Researcher: This site on the CRISPR-associated endonuclease Cas2 from Micrococcales mixes greasy side chains with arginines, amides and exposed backbone. A binder has to cover the nonpolar parts while giving the polar groups partners in place of water. Ours is a nanobody, numbered sequentially along the chain rather than by an antibody scheme.

The target sequence is: MADPVWLLVMFDLPVQTKAQQKAANQFRNLLLDLGCSRVQFSVYARYFPNASQSHRVVKNIEENISPGGAVRIMRFSDAVWSSMKRFEAEGQAIEAEEPEDQLLLF

The starting nanobody is: EVQLVESGGGLVQPGGSLTLSCAASDFLVEYYDQAWYRQAPGKKRELVAGIDADGDTIYMDSVKGRFTISRDNAKNSVYLQMNSLRAEDTAVYYCAAISELSNDPPYWGQGTLVTVSS

A model of the two together, with the target as the first chain:
Amino acid sequence: MADPVWLLVMFDLPVQTKAQQKAANQFRNLLLDLGCSRVQFSVYARYFPNASQSHRVVKNIEENISPGGAVRIMRFSDAVWSSMKRFEAEGQAIEAEEPEDQLLLF
Amino acid sequence: EVQLVESGGGLVQPGGSLTLSCAASDFLVEYYDQAWYRQAPGKKRELVAGIDADGDTIYMDSVKGRFTISRDNAKNSVYLQMNSLRAEDTAVYYCAAISELSNDPPYWGQGTLVTVSS
Repeated sequence: MADPVWLLVMFDLPVQTKAQQKAANQFRNLLLDLGCSRVQFSVYARYFPNASQSHRVVKNIEENISPGGAVRIMRFSDAVWSSMKRFEAEGQAIEAEEPEDQLLLF
Repeated sequence: EVQLVESGGGLVQPGGSLTLSCAASDFLVEYYDQAWYRQAPGKKRELVAGIDADGDTIYMDSVKGRFTISRDNAKNSVYLQMNSLRAEDTAVYYCAAISELSNDPPYWGQGTLVTVSS
């Protein structure tokens, strides 16, 4: 029986020095190489058709956190993920906001 | 110390062109999202154009087709090419930068004035 889940990876990485900036970018690239996509600033996610398939990805992330970084990882059933509510303070619906969405920029 | 320094503002006639520059120090623009904001007297600061770390760009509707944001990693700088300028483009223009990878607050420049007037 399928057990579809979403892996959610949330992080806050040091970027005070150029070396830290490079290491943080390397961690972001690792998440992309592992098949994760950005949901919003410092929040990445990946779908798995079965929860057991996510364990190697979690271990790989755990072993490669940039020094001084804080990372939180959660798994959600696909049903829970699909029920996600989205709101915007300006009262405009955020239906798959455009790539030019201000969420990337402040 | 992290700094963003805007330059290129000035007085220009309607229909004219201007290039704004934003030079960054102590951080690498290629790992940050950057944007140009503007603020006219008595108005809220508004986003004009942005470029994310992947090079994807966004523009406010009123400047699409007239303004172009770009980034030069070798010069560690971001630019705003402004064409077909109108009186309503008159404002102080600010360069800003933020990393999507950290909770650090955004960095802001001091601003450069653009005046579009006959």

Modeller: Every structure and binding effect we discuss is computed, not measured. Each candidate is compared with the parent sequence, meaning the best design so far.

Researcher: What does I98R do in the binder's CDR3?

Modeller: It ranks about the same, so the parent sequence stays. Isoleucine rests against target F41 and F106, while arginine touches F41 and L103. Binder D33 and I58 lose target L105, and binder K44 picks up target E97. Arginine's long hydrocarbon stem may be an adequate stand-in for isoleucine.

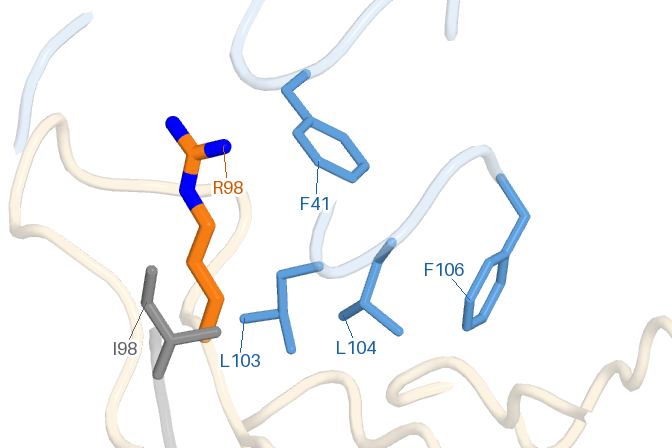
I98R with target F41, L103, L104 and F106, showing the old side chain in gray, the new in orange and target residues in blue. Each close-up shows one of several predicted models, with close polar atoms joined by dashes; the text follows the consensus of the predictions, so the two can differ.

Researcher: And A53I, in CDR2?

Modeller: Predicted binding is stronger, and I53 joins the parent sequence. Alanine has no consistent partner, whereas isoleucine reaches target R28, plausibly covering the nonpolar part of that arginine. Binder L47 also gains target L104. The improvement comes despite binder D33 losing target L105, and binder E100 giving up its salt bridge to target R28 and a hydrogen bond to the S42 backbone.

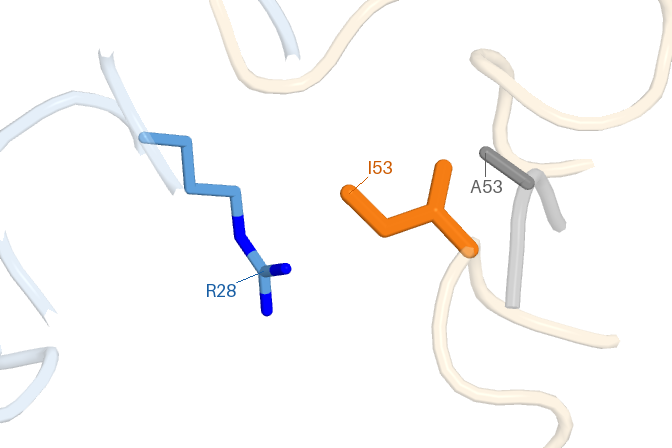
A53I with target R28.

Researcher: How does F27R fare in CDR1?

Modeller: It ranks far worse and is dropped. Phenylalanine only grazes target K18 and Q21, yet with arginine the nanobody has no reliable placement. Such light contacts don't explain the loss. The ring may support the loop's own shape, which a charged side chain could disturb.

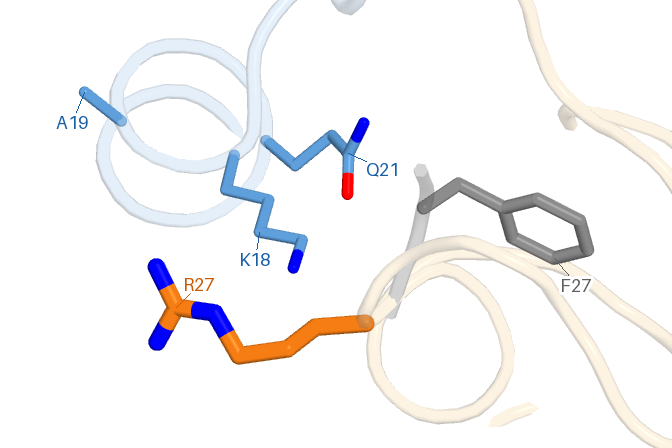
F27R laid onto the earlier design's pose, with target K18, A19 and Q21.

Researcher: What about F27Y at the same position?

Modeller: The ranking hardly moves, and F27 stays. Tyrosine brushes the same target residues, though binder L47 loses target L104. Taken with the arginine result, this suggests that the aromatic ring matters and an added hydroxyl is tolerated.

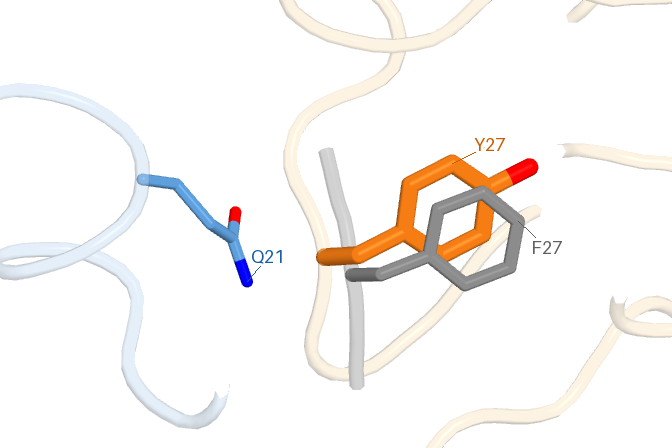
F27Y with target Q21.

Researcher: What happens with S99W in CDR3?

Modeller: Predicted binding is far weaker, so serine remains. It lies at the edge of contact with target V15 and F41, and the tryptophan candidate yields no convincing complex. My inference is that a bulky indole cannot fit there without displacing the loop.

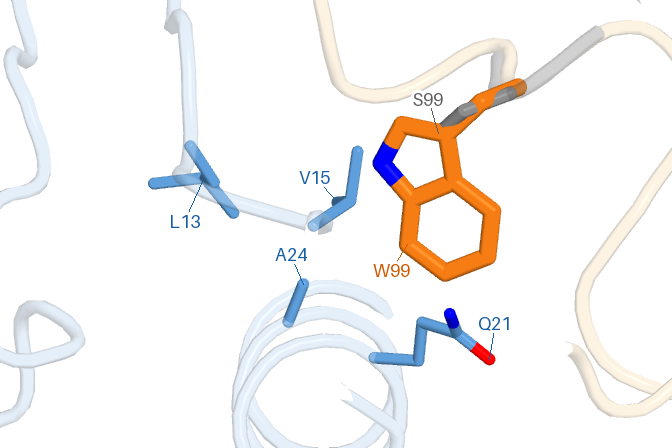
S99W with target L13, V15, Q21 and A24.

Researcher: And L101F, further along that loop?

Modeller: It ranks level with the parent sequence and isn't adopted. Leucine sits against target F11, A24 and R28, with a main-chain hydrogen bond to L13. Phenylalanine keeps these and adds V15 and N25, but binder S102 loses target V15, and binder L47 loses target L104. The gains and losses may simply cancel.

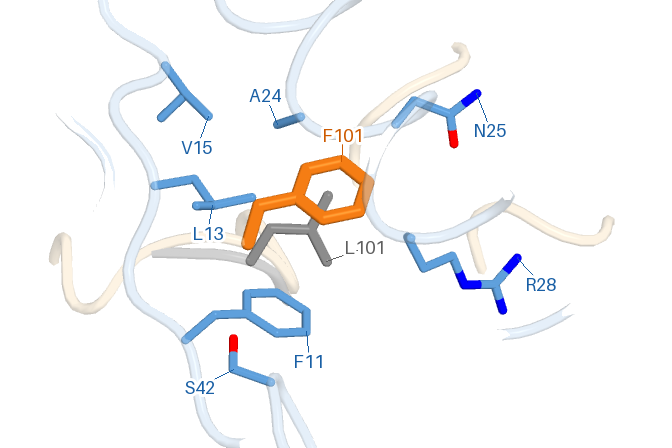
L101F with target F11, L13, V15, A24, N25, R28 and S42.

Researcher: What does the neighbouring replacement S102T do?

Modeller: This candidate ranks far worse and is set aside. Serine hydrogen-bonds to the backbone of target L13 and lies against V15. With threonine, no dependable binding arrangement emerges. Since the hydroxyl is still present, the extra methyl probably crowds the spot or turns the hydroxyl away.

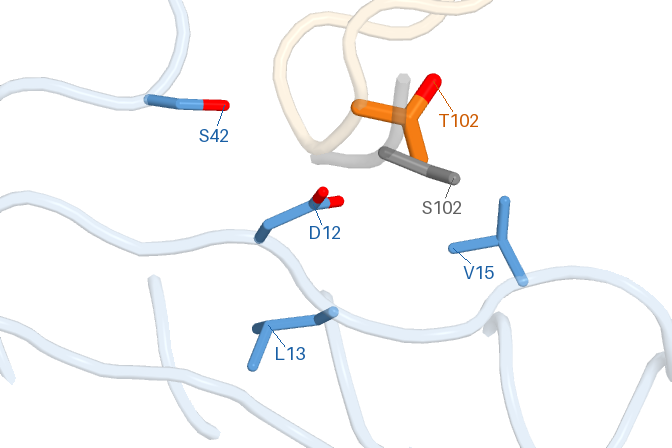
S102T with target D12, L13, V15 and S42.

Researcher: And S102R?

Modeller: Predicted binding is again far weaker, and S102 stays. Arginine removes the hydroxyl that bonds to target L13, and the complex cannot be modelled with confidence. Both replacements fit the idea of a tight space suited to a small polar side chain.

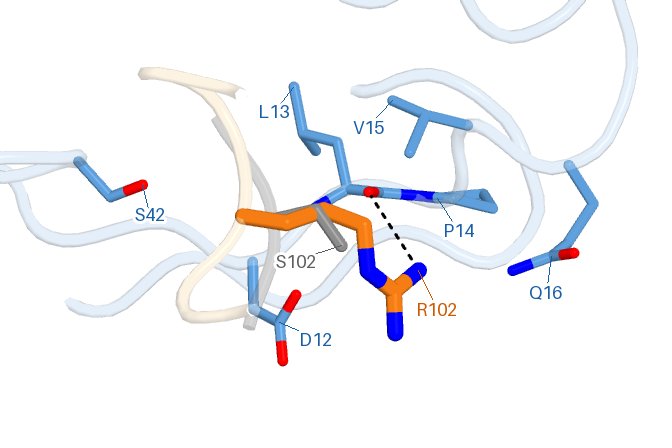
S102R with target D12, L13, P14, V15, Q16 and S42.

Researcher: Back in CDR1, how does Y31T compare?

Modeller: It ranks worse, so tyrosine is kept. The ring spans Q21, K22 and N25 on a target helix. Threonine retains Q21 and N25 but misses K22, and binder L47 loses target L104. A broad side chain seems to cover this helix face better than a short one.

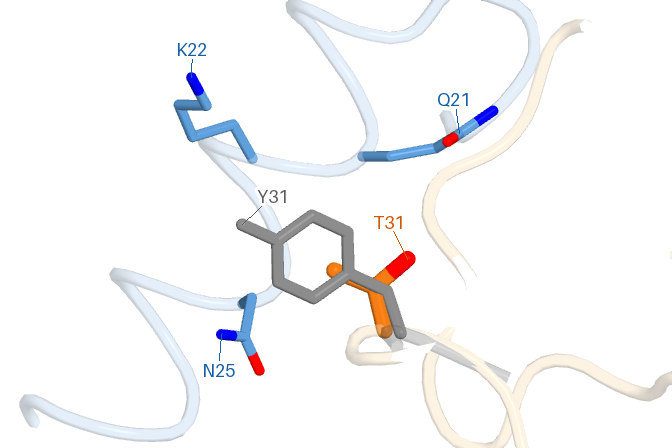
Y31T with target Q21, K22 and N25.

Researcher: What about L101S in CDR3?

Modeller: Predicted binding weakens, and leucine stays. Serine preserves the main-chain bond to target L13 and the contact with F11, but reaches neither A24 nor R28. Binder E100 regains its salt bridge to target R28, which apparently cannot make up for the missing nonpolar bulk.

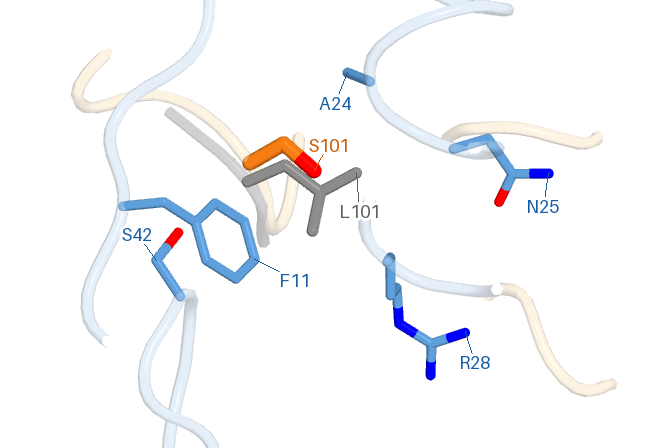
L101S with target F11, A24, N25, R28 and S42.

Researcher: And I58L in CDR2?

Modeller: There is no real change in rank, so I58 remains. Isoleucine touches target L104, whereas leucine touches F106, and target L104 trades binder L47 for binder Y37. This looks like an even exchange of hydrophobic contacts on the target's C-terminal tail.

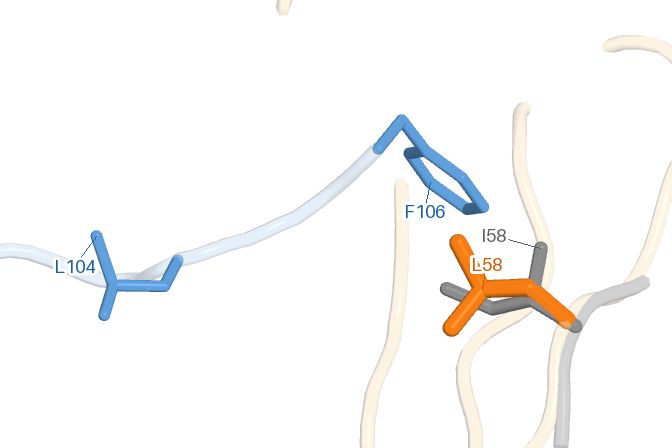
I58L with target L104 and F106.

Researcher: What comes of Y32F in CDR1?

Modeller: It ranks better, so the parent sequence now carries F32 alongside I53. Tyrosine contacts target Q21, and phenylalanine holds that contact while adding V15. Binder S99 also settles against target V15, and binder I58 against target F106. Removing the hydroxyl probably makes the ring a better neighbour for the nonpolar valine.

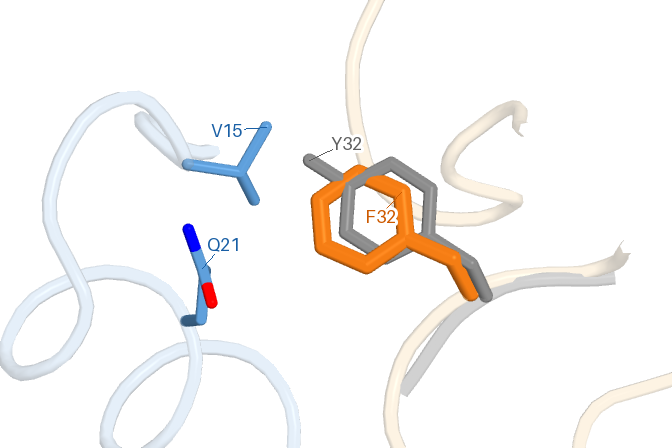
Y32F with target V15 and Q21.

Researcher: How about Q34S, also in CDR1?

Modeller: Predicted binding is essentially unchanged, and the replacement isn't kept. Glutamine has no lasting target contact, and serine merely skims target F106. Neither seems to contribute much to the interface.

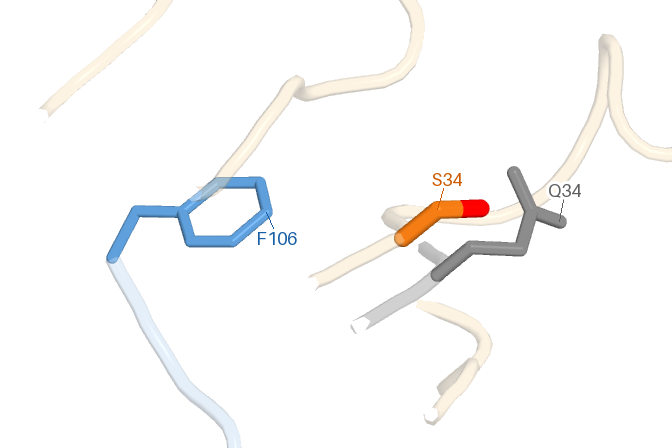
Q34S with target F106.

Researcher: What does E100V do in CDR3?

Modeller: It ranks far worse, so glutamate stays. Binder E100 forms a salt bridge with target R38, leans on F41 and hydrogen-bonds through its backbone to S42. The valine candidate has no trustworthy placement. Losing the charge is a likely cause, and branching so near the backbone might also disturb those hydrogen bonds.

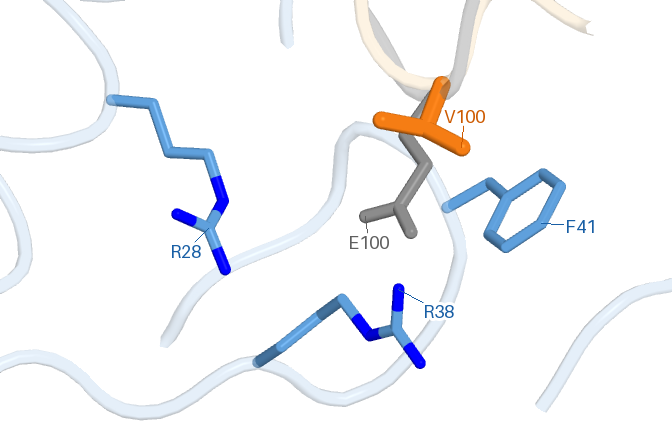
E100V with target R28, R38 and F41.

Researcher: And N103S, in the same loop?

Modeller: Predicted binding is stronger, and S103 enters the parent sequence. Both residues hydrogen-bond to target D12 through side chain and backbone, but serine no longer presses against it. Binder Y37 and I98 also lose their contacts with target L103. Those losses don't explain an improvement, though the smaller residue might make the D12 bonds with less strain.

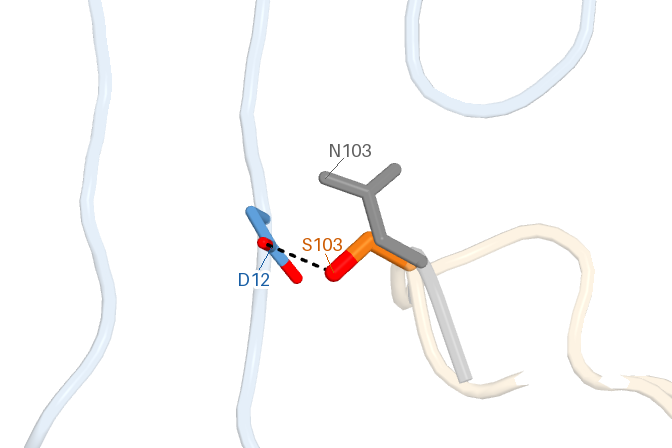
N103S with target D12.

Researcher: How does L101F fare on this parent sequence?

Modeller: Here it ranks worse, and leucine is retained. The ring again adds target V15 and N25 to leucine's contacts, but now binder S102 loses its hydrogen bond to the backbone of target L13. With F32 and S103 present, there may be less room for a ring that is neutral in the earlier background. Their separate roles in this aren't resolved.

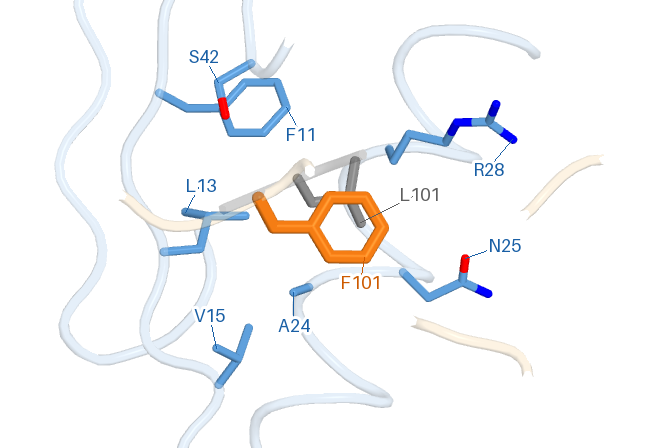
L101F with target F11, L13, V15, A24, N25, R28 and S42.

Researcher: What about D33Y in CDR1?

Modeller: The candidate ranks much the same, so D33 stays. Aspartate scarcely reaches target F41, while tyrosine lies against it, and binder S102 gains a hydrogen bond to target D12. However, binder I98 loses target F41, so the ring may just take over an existing job.

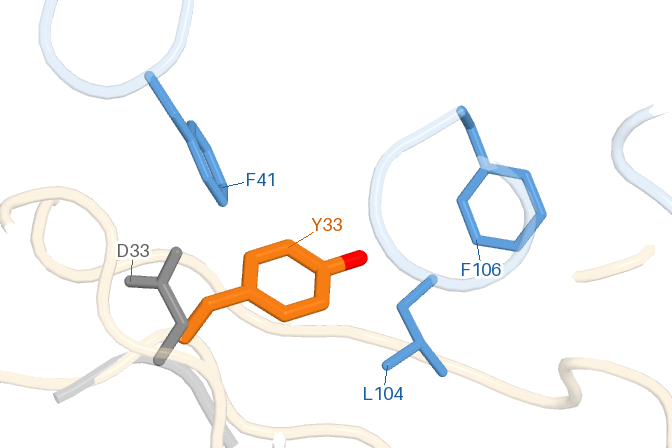
D33Y with target F41, L104 and F106.

Researcher: And E100L in CDR3?

Modeller: Predicted binding is far weaker, and E100 is kept. Leucine still touches target F41 and retains a backbone hydrogen bond to S42, but the R38 salt bridge and the main-chain pairing with S42 disappear. The nanobody moves on the site, and binder I98 leaves target F41. Together with valine, this suggests that hydrophobic contact cannot substitute for the carboxylate.

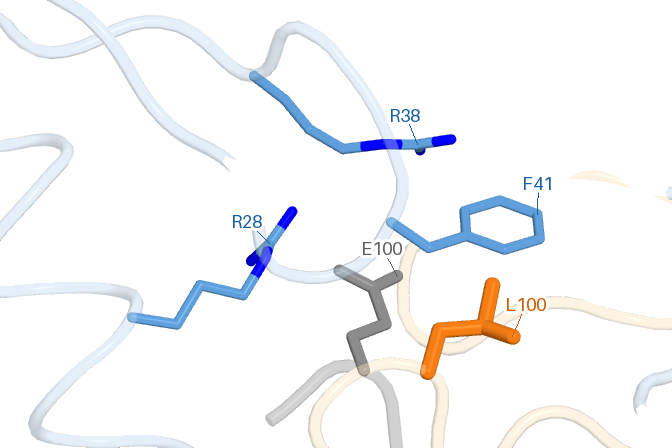
E100L with target R28, R38 and F41.

Researcher: Which design ranks best overall?

Modeller: The one combining A53I, Y32F and N103S. It ranks far better than the start, with moderate confidence in its predicted interface.

Its sequence is: EVQLVESGGGLVQPGGSLTLSCAASDFLVEYFDQAWYRQAPGKKRELVAGIDIDGDTIYMDSVKGRFTISRDNAKNSVYLQMNSLRAEDTAVYYCAAISELSSDPPYWGQGTLVTVSS

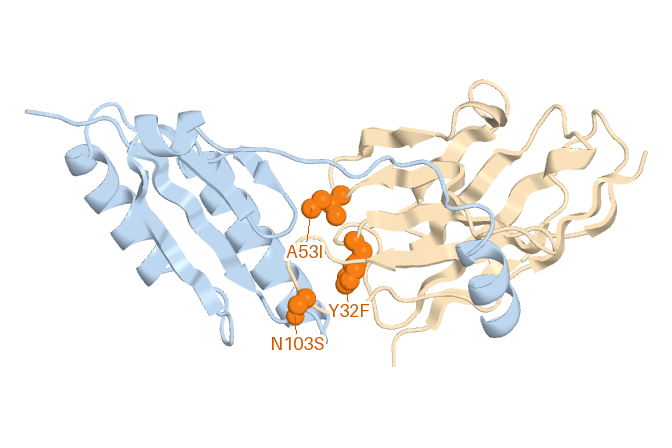
The whole final complex, with the target pale blue, the binder pale orange and the side chains that differ from the start as orange spheres.

Researcher: So what does this target want from a binder?

Modeller: The predictions favor a closely fitted CDR3 that pairs with the target's backbone at L13 and S42. Binder position 100 does best with glutamate, facing target R38, and 101 with a medium-sized hydrophobe, leucine, against target F11, A24 and R28. Small serines suit binder 99, 102 and 103, beside target V15, L13 and D12, and binder D104 adds a hydrogen bond to target Q16.

Around that loop, they favor an aromatic ring at binder 27, Y31 across the target helix, F32 against target V15, and I53 on target R28, which also forms a salt bridge with binder D54. The replacements tried at binder 33, 34, 58 and 98 make little difference. The predictions count against added bulk at binder 99 or 102, nonpolar residues at 100, arginine at 27, and short side chains at 31 or 101. Phenylalanine at 101 touches more of the target, yet never ranks better than leucine.